# Minibinder replacements against a Paracoccaceae integrase

The binder covers two surfaces of an integrase from Paracoccaceae: a patch of strands and loops rich in lysines and hydrogen-bonding groups, and a helical stretch where hydrophobic side chains lie among charged ones. All structures and binding outcomes here are computed, and none has been checked by experiment.

Target sequence: MTKLNDSQLRKLKPTEKTQKIGDGLGLTFVLKPNGSRYWHFNYRWYGKQRTISFGTYPETSLKSARDQRTEAREFLAQKIDPSAERKNSNLAAREAEIAKVRADVHLEELNAD

Starting binder: MDELFKKYLKKGPGYAFVYLFMTNPGKSAKEIAKIVKKAAPKISDKEVKNQVEDVEDYGRMDKDDAFLEIPNDLPDKKVILEIYDLAQ

Predicted starting complex, target first:
């Protein structure tokens, strides 16, 4: 199987369909028609399909995405849901990110008036 | 059809899909597609298929992770924030 590299990722162009290109062991690079690029980790949890977003490319590097895949797979080996662990360990950062979205919207409303 | 659905559909089919998905947790992406196609019969099959795929991806994610990813695809952050707050 061919693993991804940064040259391939930088050269990919959007098409009319979402492109999903695997790096193996659940890690997938997702390229949307509008050009958005995400790292998804797909796994099964008690019979259900689950997905964790590791963020956007290039903000999350290929190396970082692979490291996060390794961490998630280690939790799965221990019968621990990696989605729950990420939520617990990153709670403040996620709340700050959501608060930033709220702040951006409020600023846009003020400028539109 | 409700007034918020009409409002979001006017912004674009993606906003209508996300609205119905977030506010109707028991509906599948395909059921949502039927509702949107009935209200907007000119929407292409390709656009519907893309929106179904997106919504199915969001449904496999934690709700907050989905919320943070959606604005990259649907740039009207005010609409997405409104929908997120309705789903709380």
């Amino acid at each position: 199987m061919t693993k991804l590299n940064d040259s391939q990722l930088r050269k990919l162009k959007p098409t009319e369909k979402t492109q999903k290109i695997g790096d193996g062991l659940g890690l997938t690079f997702v390229l949307k028609p509008n050009g958005s690029r995400y790292w998804h980790f797909n796994y099964r949890w008690y019979g259900k399909q689950r997905t964790i977003s590791f963020g956007t490319y290039p903000e999350t590097s290929l190396k970082s995405a692979r490291d996060q895949r390794t961490e998630a797979r280690e939790f799965l080996a221990q019968k621990i849901d990696p989605s729950a662990e990420r939520k617990n360990s990153n709670l403040a950062a996620r709340e700050a990110e959501i608060a930033k979205v709220r702040a951006d919207v409020h600023l846009e409303e003020l400028n539109a008036d | 059809m409700d007034e918020l659905f009409k409002k979001y559909l006017k912004k674009g089919p993606g906003y209508a899909f996300v609205y119905l998905f977030m506010t109707n947790p028991g509906k599948s992406a395909k059921e949502i597609a039927k509702i949107v196609k009935k209200a907007a019969p000119k929407i292409s099959d390709k656009e519907v298929k893309n929106q179904v795929e997106d919504v199915e991806d969001y449904g496999r994610m934690d709700k907050d992770d989905a919320f943070l990813e959606i604005p990259n695809d649907l740039p009207d952050k005010k609409v997405i924030l409104e929908i997120y707050d309705l789903a709380q």

Binder helix 4 runs along the strands and loops, helix 6 meets the helical stretch, and helix 5 touches both. Each variant is made from and compared with the template, the best design so far.

## Y58F, D64Y and L68V

Y58F, D64Y and L68V are predicted to diminish binding. In helix 5, the shorter Val68 gives up leucine's packing against target Glu97 and Ile98, a plausible cost. Binder Tyr64 keeps the aspartate's partners, while position 58 had little contact to lose.

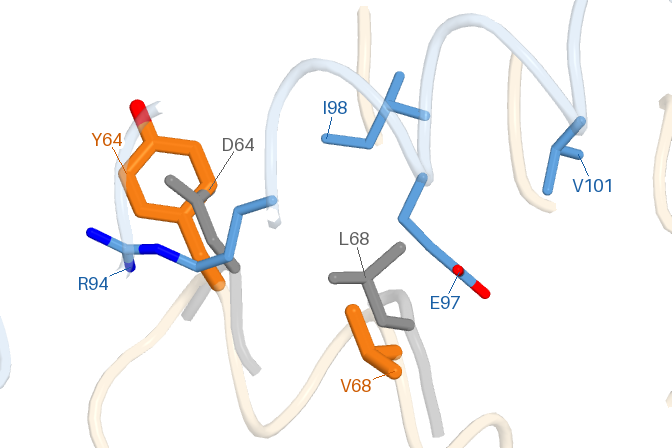
D64Y and L68V near target Arg94, Glu97 and Ile98, with old side chains gray, new ones orange and target residues blue. Each close-up shows one of several predicted models, with close polar atoms joined by dashes; a bond that most other predictions lack is treated as absent in the text.

## N50K and E69R

With N50K and E69R, predicted affinity is far lower. No reliable pose emerges. Binder Asn50 had hydrogen-bonded to the backbone of target Glu16, and binder Glu69 to target His40 and Ser53; long, positive side chains probably substitute poorly.

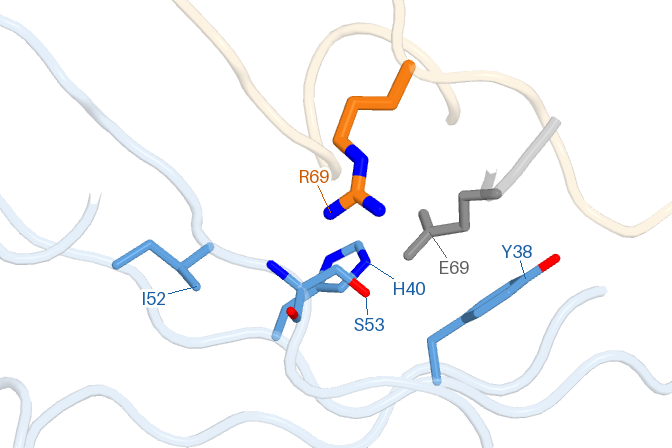
E69R overlaid on the earlier pose, near target Tyr38, His40 and Ser53.

## R60T and L68W

R60T and L68W are predicted to destabilize the complex greatly. Binder Thr60 preserves the backbone hydrogen bond to target Thr51, whereas Trp68 touches target Ile98 but no longer Glu97. The bulky ring may fit less well than leucine.

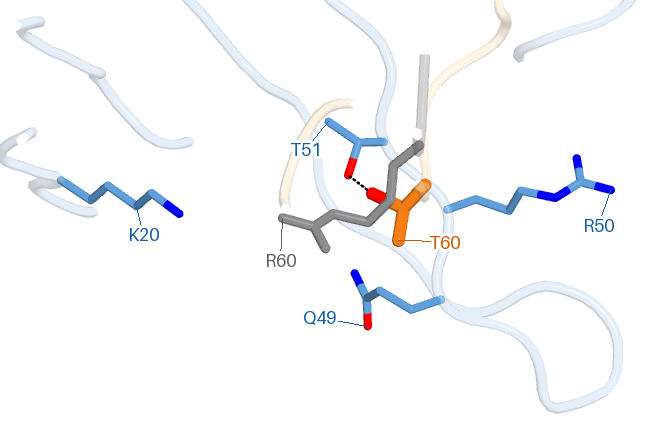
R60T beside target Gln49, Arg50 and Thr51.

## Y58L, D73S and K78S

The Y58L, D73S and K78S variant is predicted to bind more weakly. Binder position 73 loses its salt bridge to target Lys32 and hydrogen bonds to Ser36 and Tyr38, while position 78 loses its bridge to target Glu109. Serine presumably lacks the reach and charge for either role.

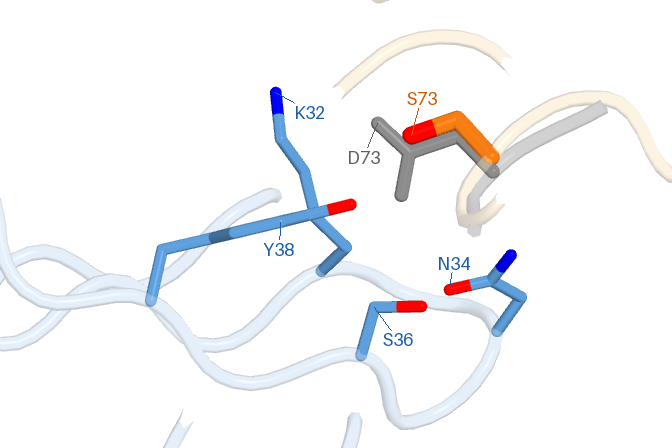
D73S with target Lys32, Asn34, Ser36 and Tyr38.

## F67I and L68I

F67I with L68I is predicted to diminish binding sharply. Binder Phe67 had rested on target Ile98 and Val101, but isoleucine only grazes the former. Since position 68 retains its partners, the missing ring is the likelier cause.

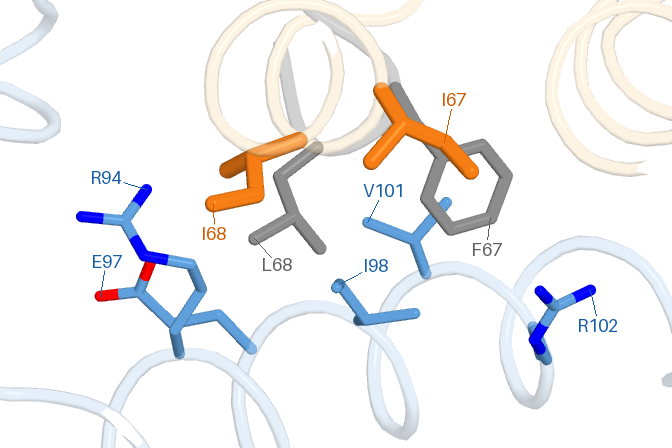
F67I and L68I facing target Glu97, Ile98 and Val101.

## K46V and D54S

K46V and D54S are predicted to boost binding. Both helix 4 positions give up salt bridges: Val46 still lies against target Glu16, and Ser54 hydrogen-bonds to target Lys32. New contacts from other binder residues to target His40, Thr51 and Ser53 suggest a better overall seating. This variant becomes the template.

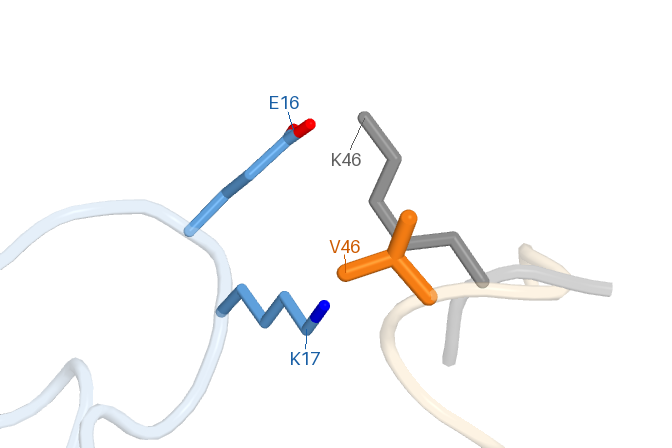
K46V beside target Glu16 and Lys17.

## D64N, N72E and L81D

Predicted affinity is much lower with D64N, N72E and L81D. The binder's placement becomes uncertain. Its Asp64 had paired with target Arg94, its Asn72 had bonded to target Tyr38, and its Leu81 had covered target Val101 and Val105, unpromising neighbors for a carboxylate.

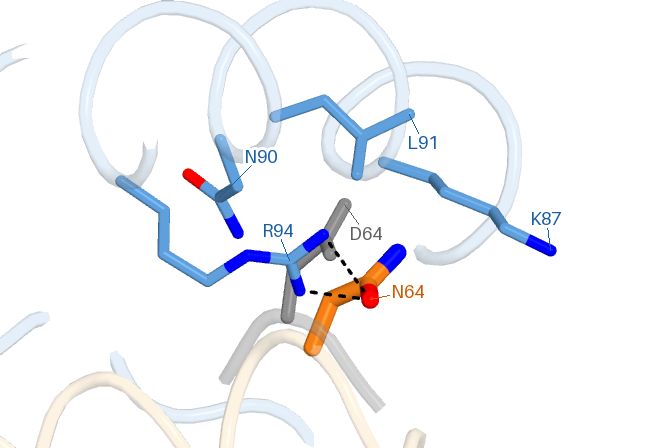
D64N near target Asn90, Leu91 and Arg94.

## D62E, D65Q and K77E

Together, D62E, D65Q and K77E are predicted to destabilize the complex severely. In the template, Asp65 hydrogen-bonds to target Ser53 and Asn90, Lys77 leans on target Val101, and Asp62 is peripheral. Without a dependable new pose, the cause stays open.

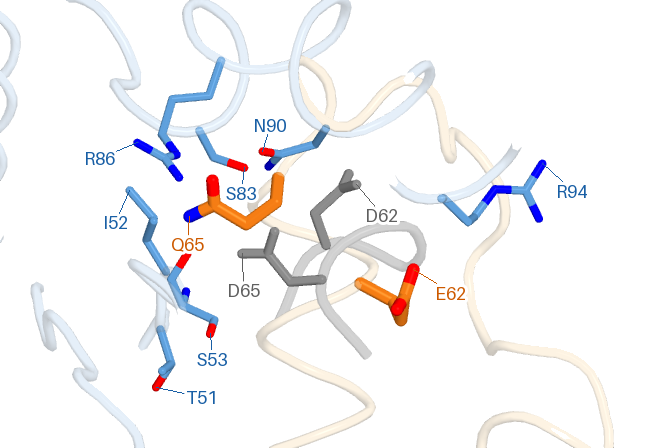
D62E and D65Q overlaid on the earlier pose, near target Ser53, Ser83 and Asn90.

## R60D, D73I and K77N

R60D, D73I and K77N give lower predicted affinity. Binder Asp60 retains the backbone bond to target Thr51, and Asn77 makes only glancing contact. Binder Ile73 still touches target Lys32 and Tyr38 but cannot make aspartate's polar bonds, which may explain the decline.

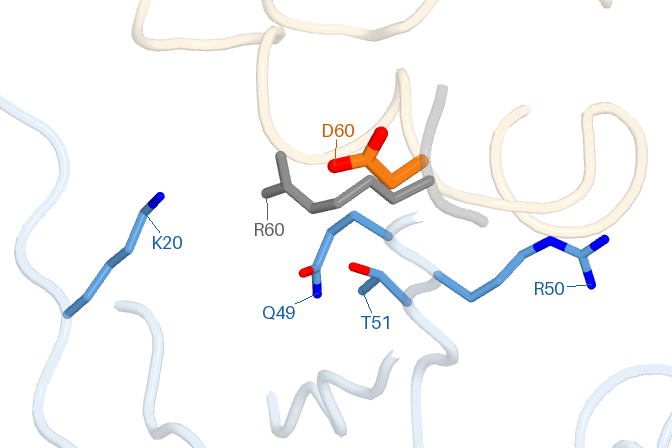
R60D with target Lys20, Gln49, Arg50 and Thr51.

## D57S, M61Q and L81Q

A variant carrying D57S, M61Q and L81Q is predicted to bind far more weakly. It has no trustworthy pose. The replacements remove the charge that paired with target Lys20, the methionine lying on target His40 and Thr51, and a hydrophobic helix 6 contact. Any could matter.

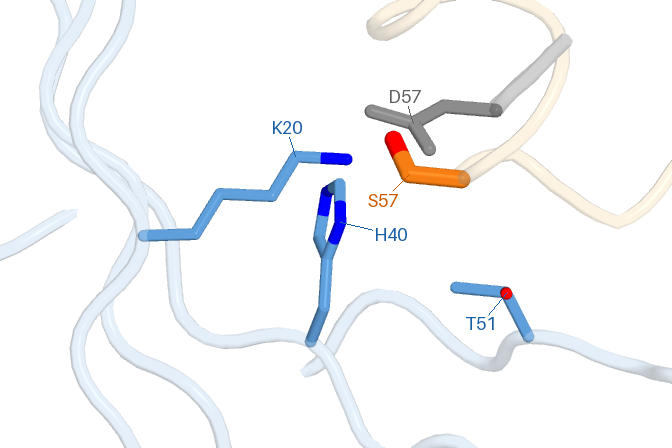
D57S overlaid on the earlier pose, near target Lys20, His40 and Thr51.

## R60Q, E69I and K77E

R60Q, E69I and K77E are predicted to diminish binding greatly. The new arrangement is unresolved, but isoleucine cannot reproduce binder Glu69's hydrogen bonds to target His40 and Ser53. K77E, shared with an earlier steep decline, may also contribute.

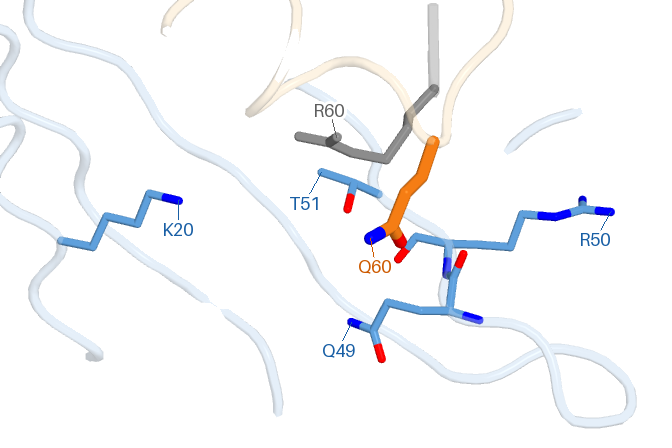
R60Q near target Gln49, Arg50 and Thr51.

## V46F, K78R and L81K

V46F, K78R and L81K leave predicted affinity about unchanged, and the template stays. Binder Phe46 adds contact with target Lys17, perhaps offsetting reduced packing by helix 6. Binder Lys81 still reaches target Val105, plausibly through its long hydrocarbon stem.

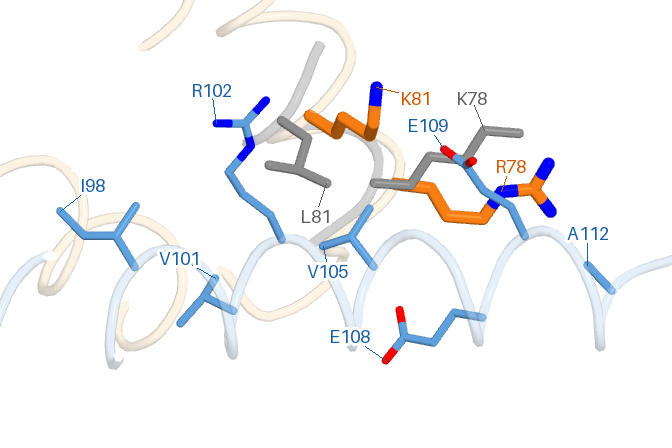
K78R and L81K opposite target Arg102, Val105 and Glu108.

## D57K and D65E

With D57K and D65E, the binder is predicted to bind much more weakly. It cannot be placed reliably. Its Lys57 would face target Lys20, probably turning attraction into repulsion, although lengthening binder Asp65 could also disturb hydrogen bonds.

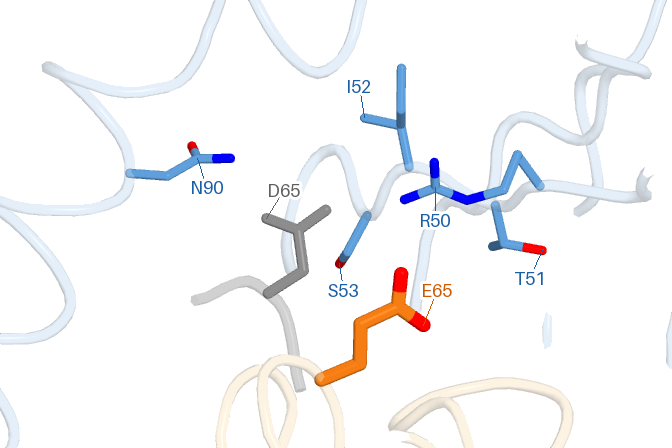
D65E overlaid on the earlier pose, near target Ser53 and Asn90.

## N72D and Y84E

N72D and Y84E are predicted to destabilize the complex markedly. Binder position 72 switches its hydrogen bonding from target Tyr38 to Asn34 and Ser36. Position 84 trades packing against target Ile98 for a salt bridge to Arg94. The new polar contacts apparently do not repay the losses.

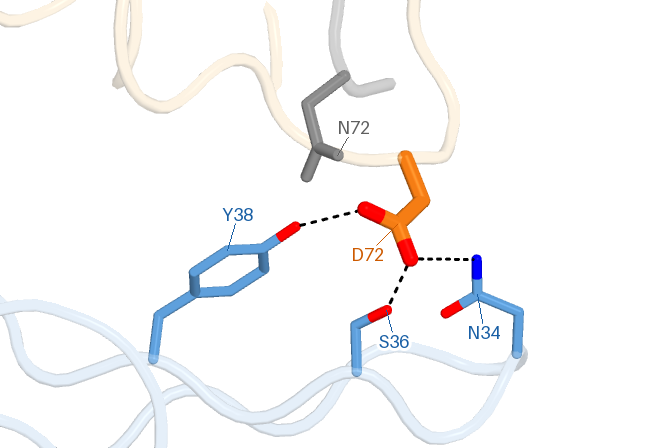
N72D near target Asn34, Ser36 and Tyr38, with the old binder overlaid on the new pose.

## N50L and F67Q

Predicted affinity is far lower after N50L and F67Q. No convincing pose remains. Leucine cannot make binder Asn50's side-chain hydrogen bonds to the backbone of target Glu16 and Thr18, and glutamine removes the ring lying against target Arg94; either may be responsible.

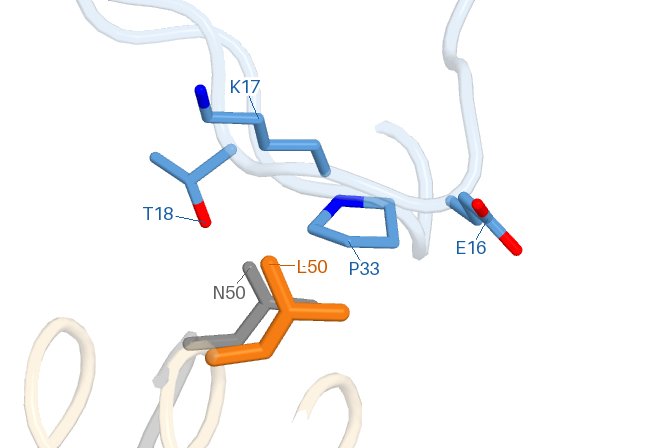
N50L overlaid on the earlier pose, near target Glu16, Lys17 and Thr18.

## E53I, L81E and D85N

E53I, L81E and D85N are predicted to diminish binding steeply. The binder shifts, and none of the new residues holds a steady contact. Position 53 had contributed little, so losing helix 6's packing and its salt bridge to target Arg102 seems more important.

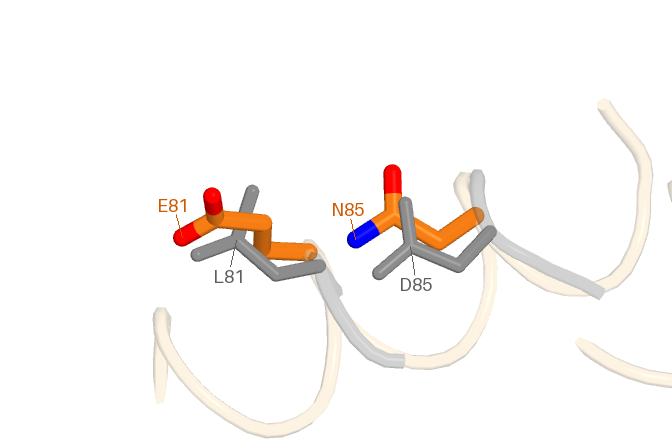
L81E and D85N, with the old binder overlaid on the new pose and no target residue near enough to draw.

## D62H and F67Q

The D62H and F67Q variant is predicted to bind far more weakly. Its pose is uncertain. Binder Asp62 only brushes the target in the template, so suspicion again falls on the lost ring, though no variant isolates it.

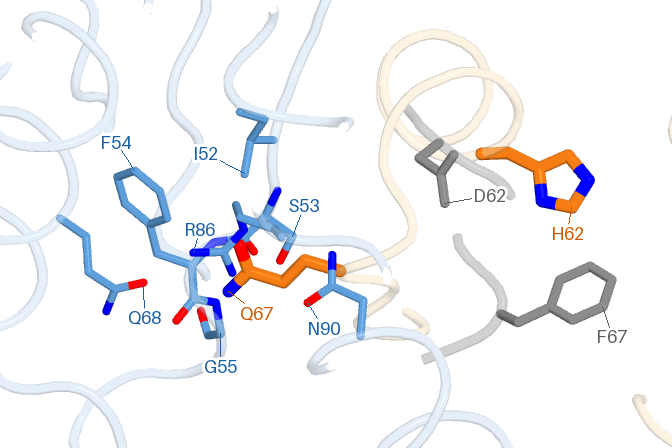
D62H and F67Q overlaid on the earlier pose, near target Ser53, Arg86 and Asn90.

## D62M, F67Y and D73E

D62M, F67Y and D73E are predicted to destabilize the complex substantially. Binder Met62 and Tyr67 make no lasting contact, and Glu73 keeps only packing against target Tyr38. Even with its charge preserved, glutamate may be too long for aspartate's polar network.

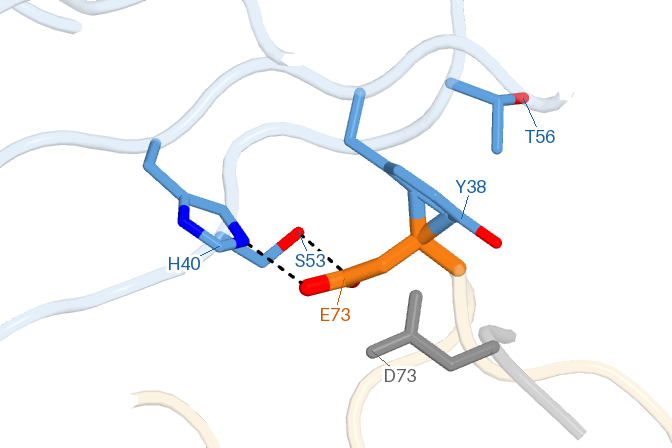
D73E near target Tyr38 and His40, with the old binder overlaid on the new pose.

## D45E, P71A and L74F

D45E, P71A and L74F are predicted to stabilize the complex, and all are carried forward. Binder Ala71 gains contact with target Val101, and removing proline may make helix 5 more regular. Positions 45 and 74 have no steady target contact before or after, so contacts cannot explain any part they play.

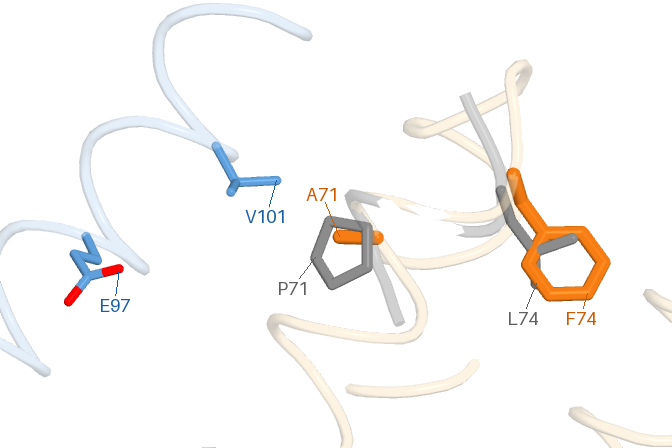
P71A and L74F with target Glu97 and Val101.

## The final design and what the target favors

The best design combines D45E, K46V, D54S, P71A and L74F, and is predicted to bind far more tightly than the start.

Final binder: MDELFKKYLKKGPGYAFVYLFMTNPGKSAKEIAKIVKKAAPKISEVEVKNQVESVEDYGRMDKDDAFLEIANDFPDKKVILEIYDLAQ

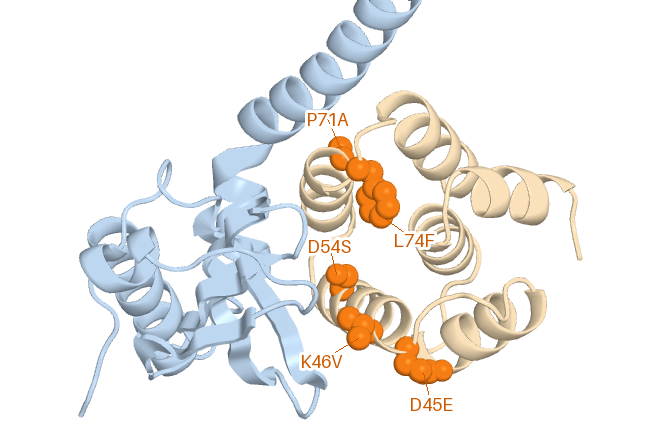
The final complex, with the target pale blue, the binder pale orange and side chains that differ from the start as orange spheres.

Because replacements always come in groups, preferences at single positions are inferences. Along the strands and loops, the predictions favor well-matched polar groups on the binder: Asp57 for target Lys20, Asp73 for target Lys32, Ser36 and Tyr38, and Glu69 for target His40. Binder Asn50, Ser54 and Asn72 add neutral hydrogen bonds, while Arg60 pairs its backbone with target Thr51.

Along the helical stretch, they favor hydrophobic binder residues, namely Phe67, Leu68, Ala71 and Leu81, over target Ile98, Val101 and Val105. These are flanked by binder Asp65 and Asp85, which pair with target Arg94 and Arg102.

The predictions argue against positive charge at binder positions 57 and 69, acids at 81 (where lysine appears tolerable), and even conservative replacements of Phe67, Leu68 or Asp73. Salt bridges at binder positions 46 and 54 appear dispensable.